Fitting a minibinder to a Klebsiella SIS domain-containing protein

This site poses a problem of mixed chemistry. On a largely helical surface of a SIS domain-containing protein from Klebsiella pneumoniae, aromatic and aliphatic side chains lie among polar groups. A binder has to cover the greasy parts while compensating any polar group it cuts off from water.

The target sequence is: MSIAHQNAHTIIRDILSKQHIERVWFVGCGGSLTGFWPGKYFLDCEAKKLAVGYVTSNEFVHATPNALGKNSVVILASQQGNTAETVEAARIARQKGAATIGLVYTPGTPLCEHSDYTIEYCWARYPETVDPTQQKAAYSLWLALEVLAQTEGYAV

The starting design, an 87-residue minibinder, is: SAAAEFLRNLSDEELEEFLRILEDSVGGEPVSHLKGIFYEFRRDNPELLLRFLKRFFEHAQEQGLFRSDSAVEKLEEIIEELERRLQ

A model of the two together, with the target as the first chain:
């Protein structure tokens, strides 16, 4: 089991030990949001009950989804951990009772402070491929897979 | 499973060739997402990787992302070969 897989597995197991999850949101700005596309697409294709959202941080803050609540996991990314709208999105999500997972390249940052869980993505595992979008894509798929496996019995 | 063990034996050269053809076909932005998935999943979950690649391929066709019919044909051949290796 890769480090990314182990991290995703452990985080989702902990969340599901505390909360029933019916909705997943992927939240970010620009490349931080587009890096989540594989996880979003996987859930669109494979989930039978789990709902998925894919929302810019600005929209999440200024048009906060009415369905956001304690049955939600909100997955956010900010490379330097300080994108103002993304930090505010995490704060709002936590206030609504959602479990928050912040993905950062730079740890110890404002996004981390407002996230229940932090994933630090780095490219030490793949020295020949170093695009942060690639790392976020892998994590988005692992997180999506683990939520689906543990909530709907998805095999693999 | 036997299929999962078979995919774990894919060589890095074969995966890199698939990525190269895909990048030439659909452009760099969609493939940047896929490179992380290839390197992450090829050892741990090769069956899931293949399912994701097939669904991505179907989506890209529906959205008109492919630049040429020859690229589509090449990718179909690679997917079929991967499926044959899985049984």
């Amino acid at each position: 089991m890769s480090i990314a897989h182990q991290n995703a597995h452990t985080i989702i197991r902990d969340i599901l030990s505390k909360q029933h999850i019916e909705r997943v949101w992927f939240v970010g700005c620009g490349g931080s949001l587009t890096g989540f596309w594989p996880g979003k697409y996987f859930l669109d294709c494979e989930a039978k009950k789990l709902a998925v959202g894919y929302v810019t941080s600005n929209e999440f803050v200024h048009a906060t989804p009415n369905a956001l609540g304690k049955n939600s996991v909100v997955i956010l990314a900010s490379q330097q951990g300080n994108t103002a709208e993304t930090v505010e999105a995490a704060r709002i999500a936590r206030q609504k009772g959602a479990a928050t997972i912040g993905l950062v390249y730079t740890p110890g940052t404002p996004l981390c402070e407002h996230s229940d869980y932090t994933i630090e993505y780095c490219w030490a595992r793949y020295p020949e491929t170093v695009d942060p979008t690639q790392q976020k894509a892998a994590y988005s798929l692992w997180l999506a897979l683990e939520v689906l496996a543990q909530t709907e019995g998805y095999a693999v | 499973s036997a299929a999962a063990e078979f995919l774990r034996n894919l060589s890095d050269e074969e995966l890199e060739e698939f990525l190269r053809i895909l990048e030439d076909s659909v452009g760099g932005e969609p493939v940047s997402h896929l490179k992380g998935i290839f390197y992450e999943f090829r050892r741990d979950n090769p069956e899931l990787l293949l399912r994701f690649l097939k669904r991505f391929f179907e989506h890209a066709q529906e959205q008109g992302l492919f630049r040429s019919d020859s690229a589509v044909e090449k990718l179909e051949e690679i997917i079929e070969e991967l499926e044959r290796r899985l049984q």

Every structure and binding outcome here is a computed prediction, and none comes from an experiment. The binder meets the target mainly through its third and fourth helices. Each round swaps one or more binder residues in the running best, and the partners named for a binder residue always belong to the target.

Round 1. Pro30 to Lys changes a helix 3 residue that has no consistent contact with the target. The swap is predicted to stabilize the complex and enters the running best. Lys30 lies against the target's Trp37, which also gains a contact from binder Leu34 and a hydrogen bond from binder His33 as that residue leaves Thr34 and Pro38. Lysine's long carbon chain may suit the indole ring, and removing proline may also help the helix.

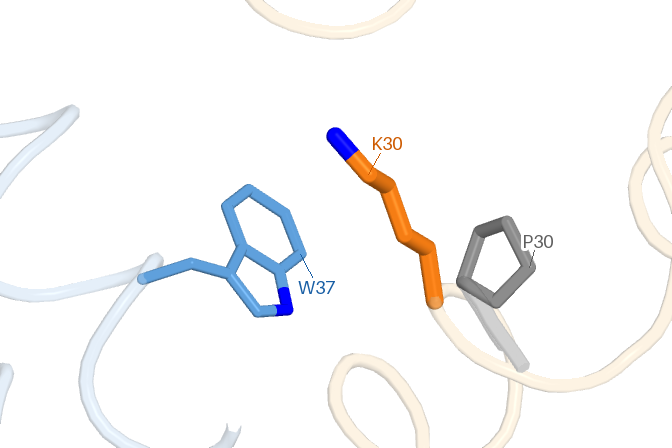
Pro30 to Lys beside target Trp37, with the old side chain in gray, the new one in orange and the target in blue. Each close-up shows one of several predicted models, with close polar atoms joined by dashes; only those that persist from model to model count as bonds in the text.

Round 2. His33 to Gln, Leu34 to Ala, Asp44 to Glu and Phe56 to Leu come together. His33, Leu34 and Phe56 all touch the target's Trp37, while Asp44, in a loop, hydrogen-bonds to Ser2 and His5. The combination underperforms in silico and is dropped. Glu44 keeps those bonds and Leu56 still meets Trp37, but Ala34 loses touch and Gln33 turns to the backbone of Thr34. Thinner coverage of Trp37 is a plausible cause, though no single swap can be blamed.

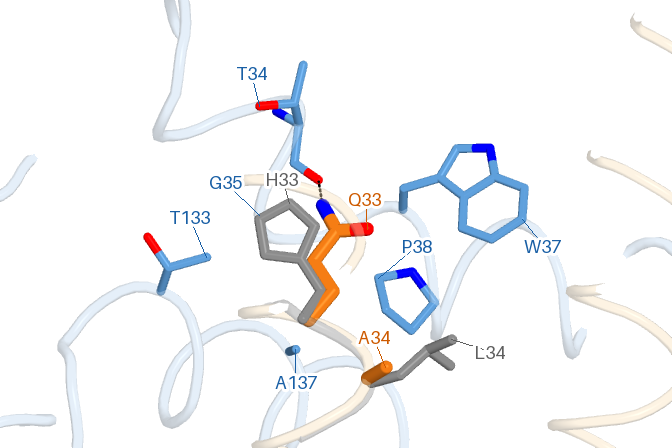
His33 to Gln and Leu34 to Ala, with target Thr34, Trp37, Pro38 and Ala137.

Round 3. The swaps are Glu29 to Lys, Gly36 to Lys, Phe41 to Trp and Arg55 to Leu. The first two positions only graze the target, Phe41 rests on its Leu141 and Trp142, and Arg55 forms a salt bridge with its Glu46. The set is predicted to be tolerated, with no clear gain, so the running best stands. The binder shifts, with Lys29 reaching Trp37, Lys36 reaching Val130 and Gln134, and Trp41 adding Leu145. Leu55 retains only Cys45, so the new packing may simply offset lost polar contacts.

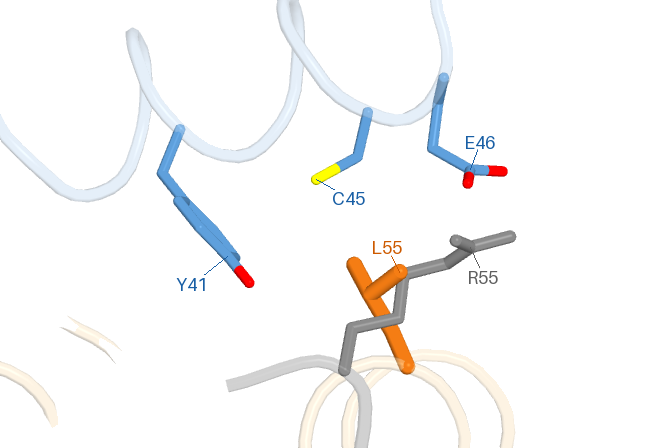
Arg55 to Leu, with target Tyr41, Cys45 and Glu46.

Round 4. Phe56 to Met replaces a helix 4 ring that leans on the target's Trp37. This variant ranks lower and is set aside. Met56 touches both Trp37 and the target's Tyr41, but Trp37 loses its hydrogen bond from binder His33 and its contact with Leu34. A rigid ring may support this patch better than a flexible chain, even one with more neighbors.

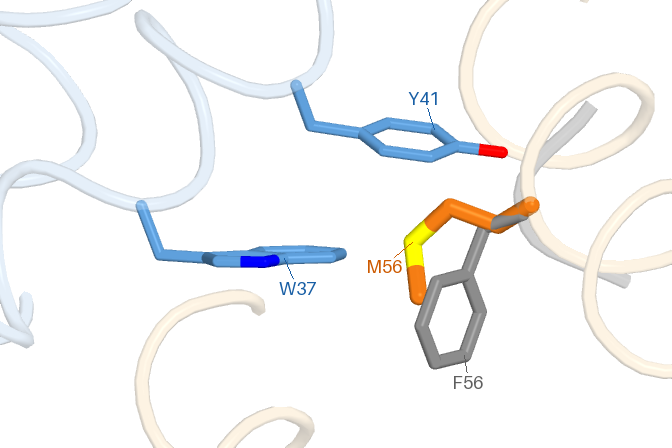
Phe56 to Met, with target Trp37 and Tyr41.

Round 5. Helix 4 receives Glu47 to Arg, Arg51 to Glu, Arg55 to Phe and Phe56 to Leu. Beforehand, Glu47 touches the target's Val156, both arginines pair with its Glu46, and Phe56 meets its Trp37. The swaps are predicted to be severely damaging and are discarded. The binder cannot be placed reliably, so its new contacts are unknown. Removing both positive partners of Glu46 and putting an acid nearby could be responsible, but the effects cannot be separated.

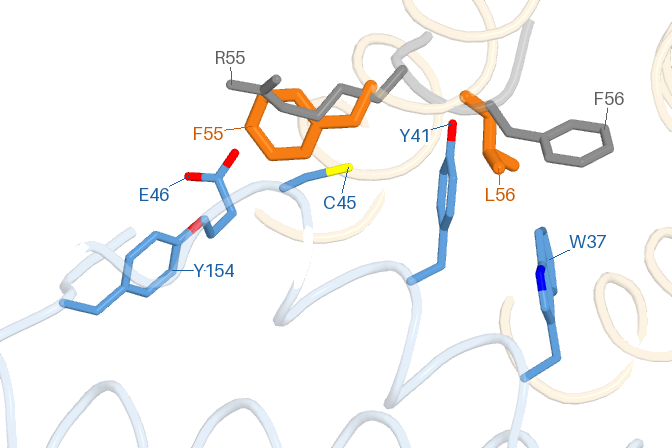
Arg55 to Phe and Phe56 to Leu, with target Trp37, Tyr41, Cys45 and Glu46.

Round 6. Ile37 to Arg alters a helix 3 residue nestled among the target's Pro38, Ala137 and Leu141. The swap is expected to reduce affinity sharply and is not kept. No dependable binding arrangement emerges. The likely difficulty is that these nonpolar neighbors offer a long, charged side chain nothing in exchange for the water it must shed.

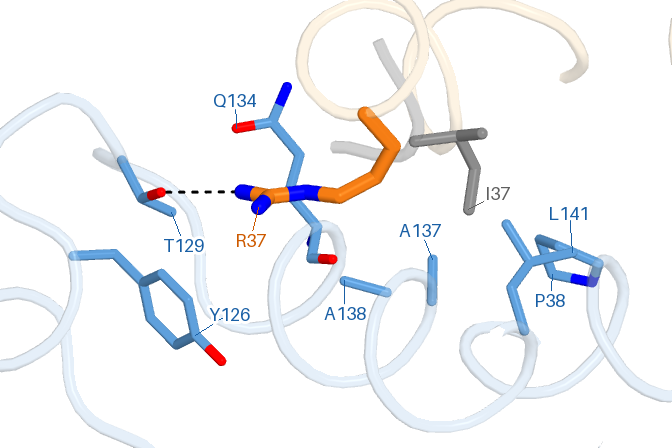
Ile37 to Arg, with target residues including Pro38, Ala137 and Leu141.

Round 7. Ile37 to Ala puts a methyl group at the same spot, facing the target's Pro38, Ala137 and Leu141. The design ranks far lower than the running best, which keeps isoleucine. Again the binder's placement is uncertain. Since alanine adds neither charge nor bulk, the result suggests that this hydrophobic space needs to be filled.

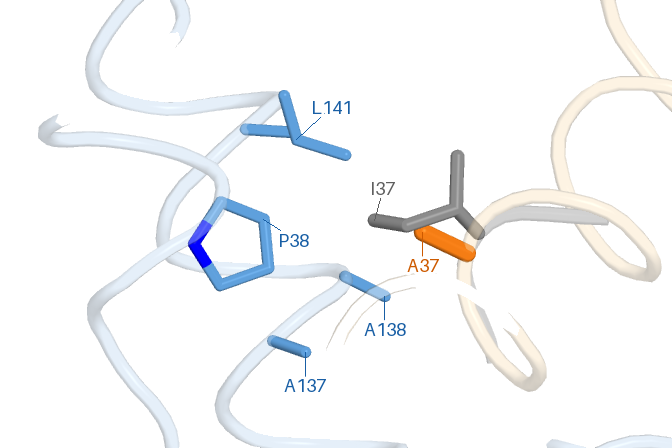
Ile37 to Ala, with target Pro38, Ala137, Ala138 and Leu141.

Round 8. Glu29 to Asp, Lys35 to Glu, Ile37 to Leu and Phe41 to Tyr all fall in helix 3. Glu29 brushes the target's Thr34, Lys35 touches Gln134, and Ile37 and Phe41 share Leu141. Together the swaps are predicted to destabilize the complex, and none is retained. Glu35 and binder Tyr41 make new hydrogen bonds, but Leu37 loses Ala137 and Asp29 has no lasting partner. The added bonds perhaps fail to repay a poorer hydrophobic fit, although any of the swaps could contribute.

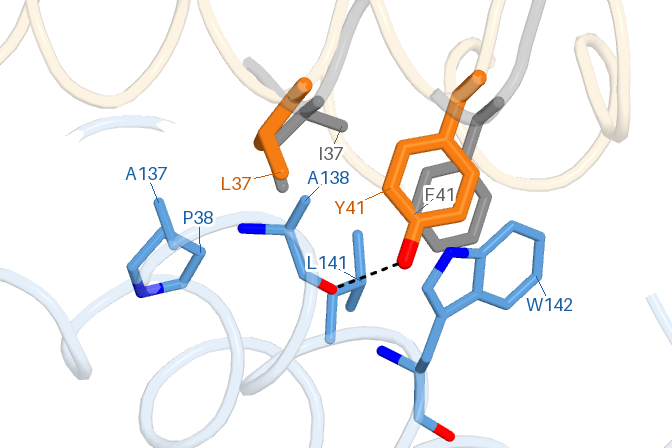
Phe41 to Tyr and Ile37 to Leu, with target Pro38, Ala137, Ala138, Leu141 and Trp142.

Round 9. Arg55 to His changes the helix 4 residue that touches the target's Cys45 and pairs with its Glu46. The variant outperforms the running best in silico and takes its place. His55 trades the salt bridge for a hydrogen bond to Glu46 and adds packing against the target's Tyr41. Elsewhere, binder His33 returns to Thr34. The compact ring may help in this setting by offering a flat surface and a polar contact at once.

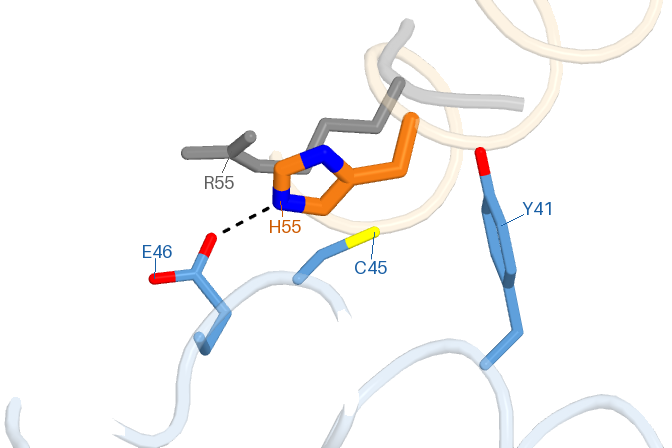
Arg55 to His, with target Tyr41, Cys45 and Glu46.

Round 10. Gly36 to Tyr adds a ring where helix 3 skims the target's Val130, Gln134 and Ala138. The swap is predicted to destabilize the complex greatly, so glycine stays. Tyr36 contacts all of these plus Ala124 and Gln135, while binder Lys35 loses Thr129 and Gln134. The contacts alone do not explain so large a drop, though the ring may crowd a close approach between the proteins.

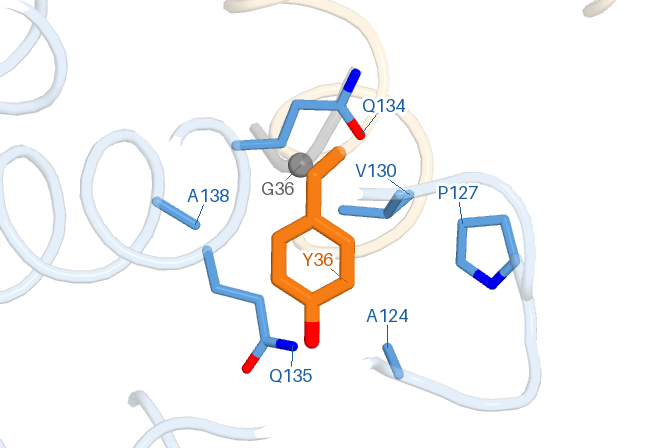
Gly36 to Tyr, with target Ala124, Val130, Gln134, Gln135 and Ala138.

Round 11. His59 to Met replaces a helix 4 residue lying against the target's Tyr41. The design ranks about level with the running best and is not adopted. Met59 keeps that contact and adds Trp37, while binder His33 loses Thr34 and binder Ile37 loses Ala137. Histidine's polar ring seems dispensable here.

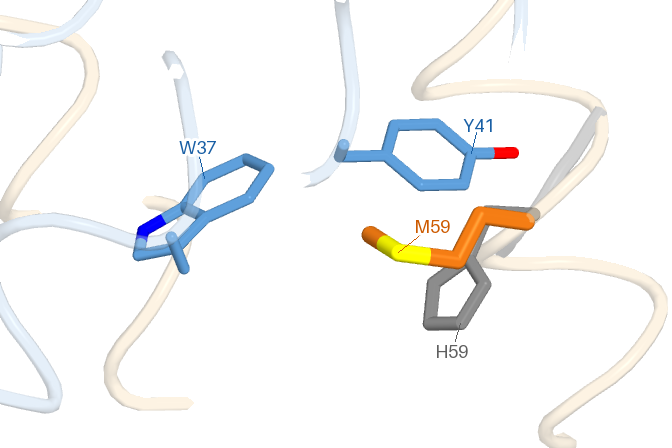
His59 to Met, with target Trp37 and Tyr41.

Round 12. This round combines His33 to Tyr, Phe41 to Arg, Phe52 to Tyr and His59 to Met. The histidines touch the target's Thr34 and Tyr41 respectively, Phe41 covers Leu141 and Trp142, and Phe52 sits among Pro38, Phe42 and Leu141. The variant underperforms badly in silico and is abandoned. Its modelled position is too uncertain to read contacts from. Met59 is tolerated alone, so suspicion falls on the others, which bring bulk to position 33 and charge or polarity to the hydrophobic center.

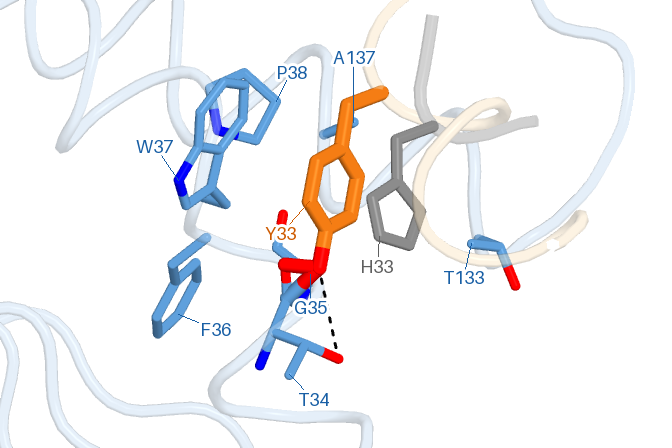
His33 to Tyr, with target residues including Thr34, Trp37, Pro38 and Thr133.

Round 13. Glu40 to Arg reverses the charge of a helix 3 residue that hydrogen-bonds to the target's Ser2 and Trp142 and rests on Ala138. The change is predicted to be highly damaging, and Glu40 remains. There is no trustworthy model of the new interface. Glutamate can accept hydrogen bonds from a serine hydroxyl and an indole NH, whereas the longer arginine is a donor and probably cannot stand in.

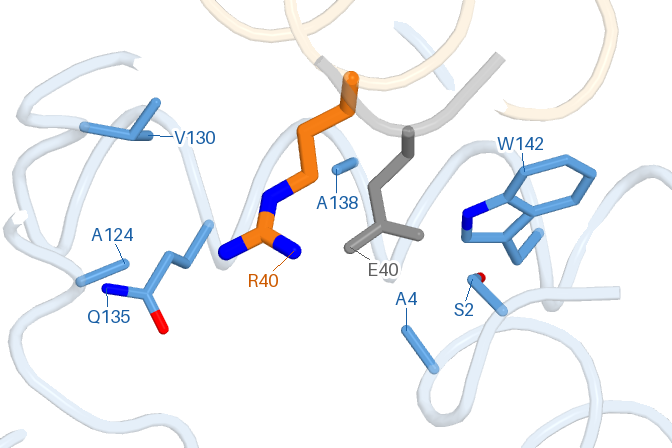
Glu40 to Arg, with target residues including Ser2, Ala138 and Trp142.

Round 14. Ser32 to Arg and His33 to Gln in helix 3 accompany Glu47 to Arg and Leu48 to Ile in helix 4. The backbone of Ser32 bonds to the target's Gln134, His33 touches Thr34, Glu47 touches Val156, and Leu48 meets Phe42, Leu145 and Val156. The set is expected to enhance affinity substantially, and all of it passes into the running best. Arg32 lies along Thr133, while Gln33 bonds to the backbone of Thr34 and fits against Pro38 and Ala137. Ile48 keeps only Leu145, and Arg47 has no regular partner. Binder Glu29 now bonds to Thr34, and binder Phe41 reaches Leu145. Helix 3 may be better seated, but the credit belongs to the group, especially as Gln33 also appears in the lower-ranked design of round 2.

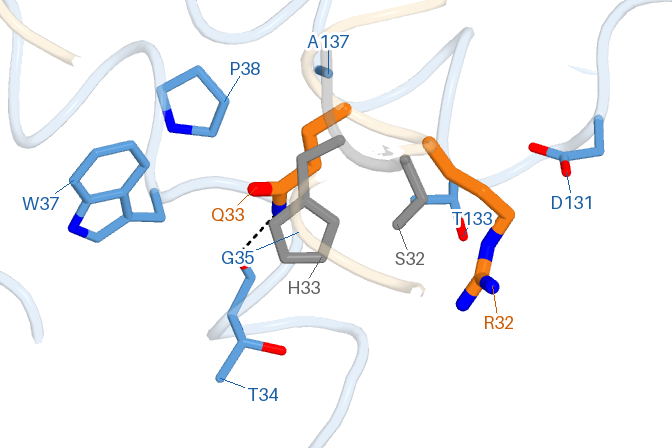
His33 to Gln and Ser32 to Arg, with target Thr34, Pro38, Thr133 and Ala137.

Round 15. Arg32 to Ser, Arg47 to Glu, Ile48 to Leu and His55 to Arg restore starting residues. Going in, Arg32 touches the target's Thr133, Arg47 is unpartnered, Ile48 touches Leu145, and His55 meets Tyr41, Phe42, Cys45 and Glu46. The result ranks much lower, leaving the running best intact. Ser32 still touches Thr133, Glu47 has no partner, Leu48 regains Val156 and Arg55 recovers its salt bridge, while binder Glu29 loses its packing against Thr34. These modest differences hardly account for the drop. Gln33 is still present, so it appears insufficient alone.

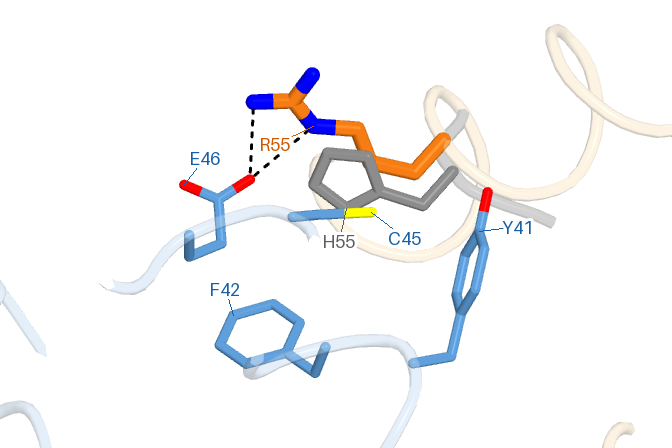
His55 to Arg, one of this round's swaps, with target Tyr41, Phe42, Cys45 and Glu46.

Round 16. His55 to Arg is now made by itself, at the position facing the target's Tyr41, Phe42, Cys45 and Glu46. It is predicted to be tolerated, with essentially no change, and the running best keeps histidine. Arg55 gives up Phe42 but forms the salt bridge with Glu46, and binder Arg51 loses its hydrogen bond to Tyr154. Histidine's advantage in round 9 therefore seems to depend on the surrounding sequence, and the loss in round 15 points to one or more of positions 32, 47 and 48.

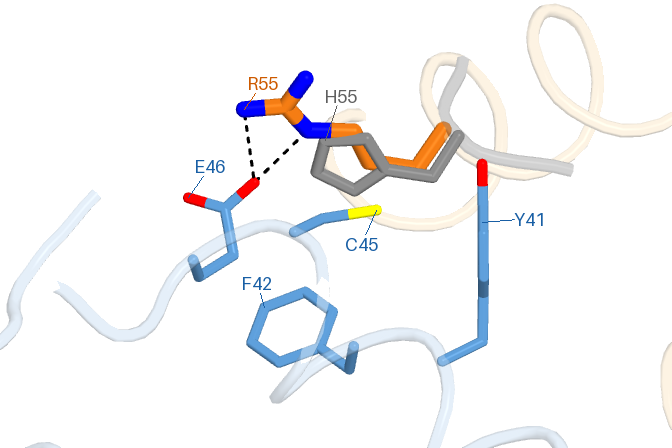
His55 to Arg, with target Tyr41, Phe42, Cys45 and Glu46.

The overall best is the design from round 14, which ranks far higher than the start and has a confidently predicted interface. It carries Pro30 to Lys, Ser32 to Arg, His33 to Gln, Glu47 to Arg, Leu48 to Ile and Arg55 to His.

Its sequence is: SAAAEFLRNLSDEELEEFLRILEDSVGGEKVRQLKGIFYEFRRDNPRILLRFLKHFFEHAQEQGLFRSDSAVEKLEEIIEELERRLQ

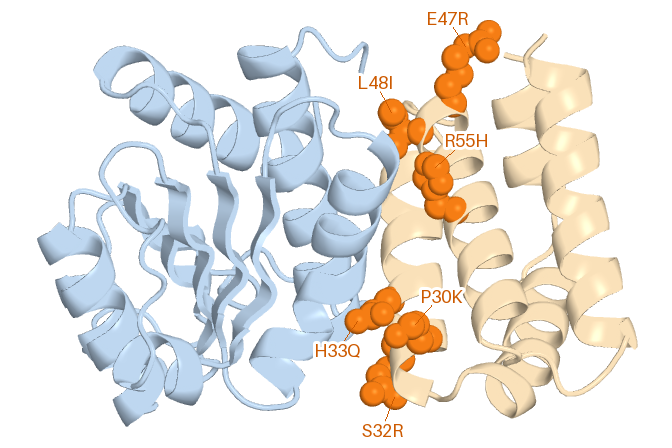
The whole final complex, with the target in pale blue, the binder in pale orange and the side chains that differ from the start as orange spheres.

For this target, the predictions favor a hydrophobic center in which binder Ile37, Phe41, Ile48 and Phe52 cover the target's Pro38, Leu141, Trp142 and Leu145. Beside it, they favor a hydrogen-bond acceptor, Glu40, facing Ser2 and Trp142, along with the long chain of Lys30 and the ring of Phe56 against the target's Trp37. Arg32, Gln33, Arg47 and Ile48 are best kept as a set, since their separate contributions are unresolved. There is more latitude at binder position 55, where histidine or arginine can engage Glu46, and at position 59, where histidine or methionine can cover the target's Tyr41.

The predictions argue against charging or shrinking binder Ile37, reversing the charge of Glu40, placing a bulky ring at Gly36, or exchanging Phe56 for methionine. More tentatively, because the evidence comes from combined swaps, they also disfavor polar replacements for binder Phe41 and Phe52, and leaving the target's Glu46 without a complementary partner.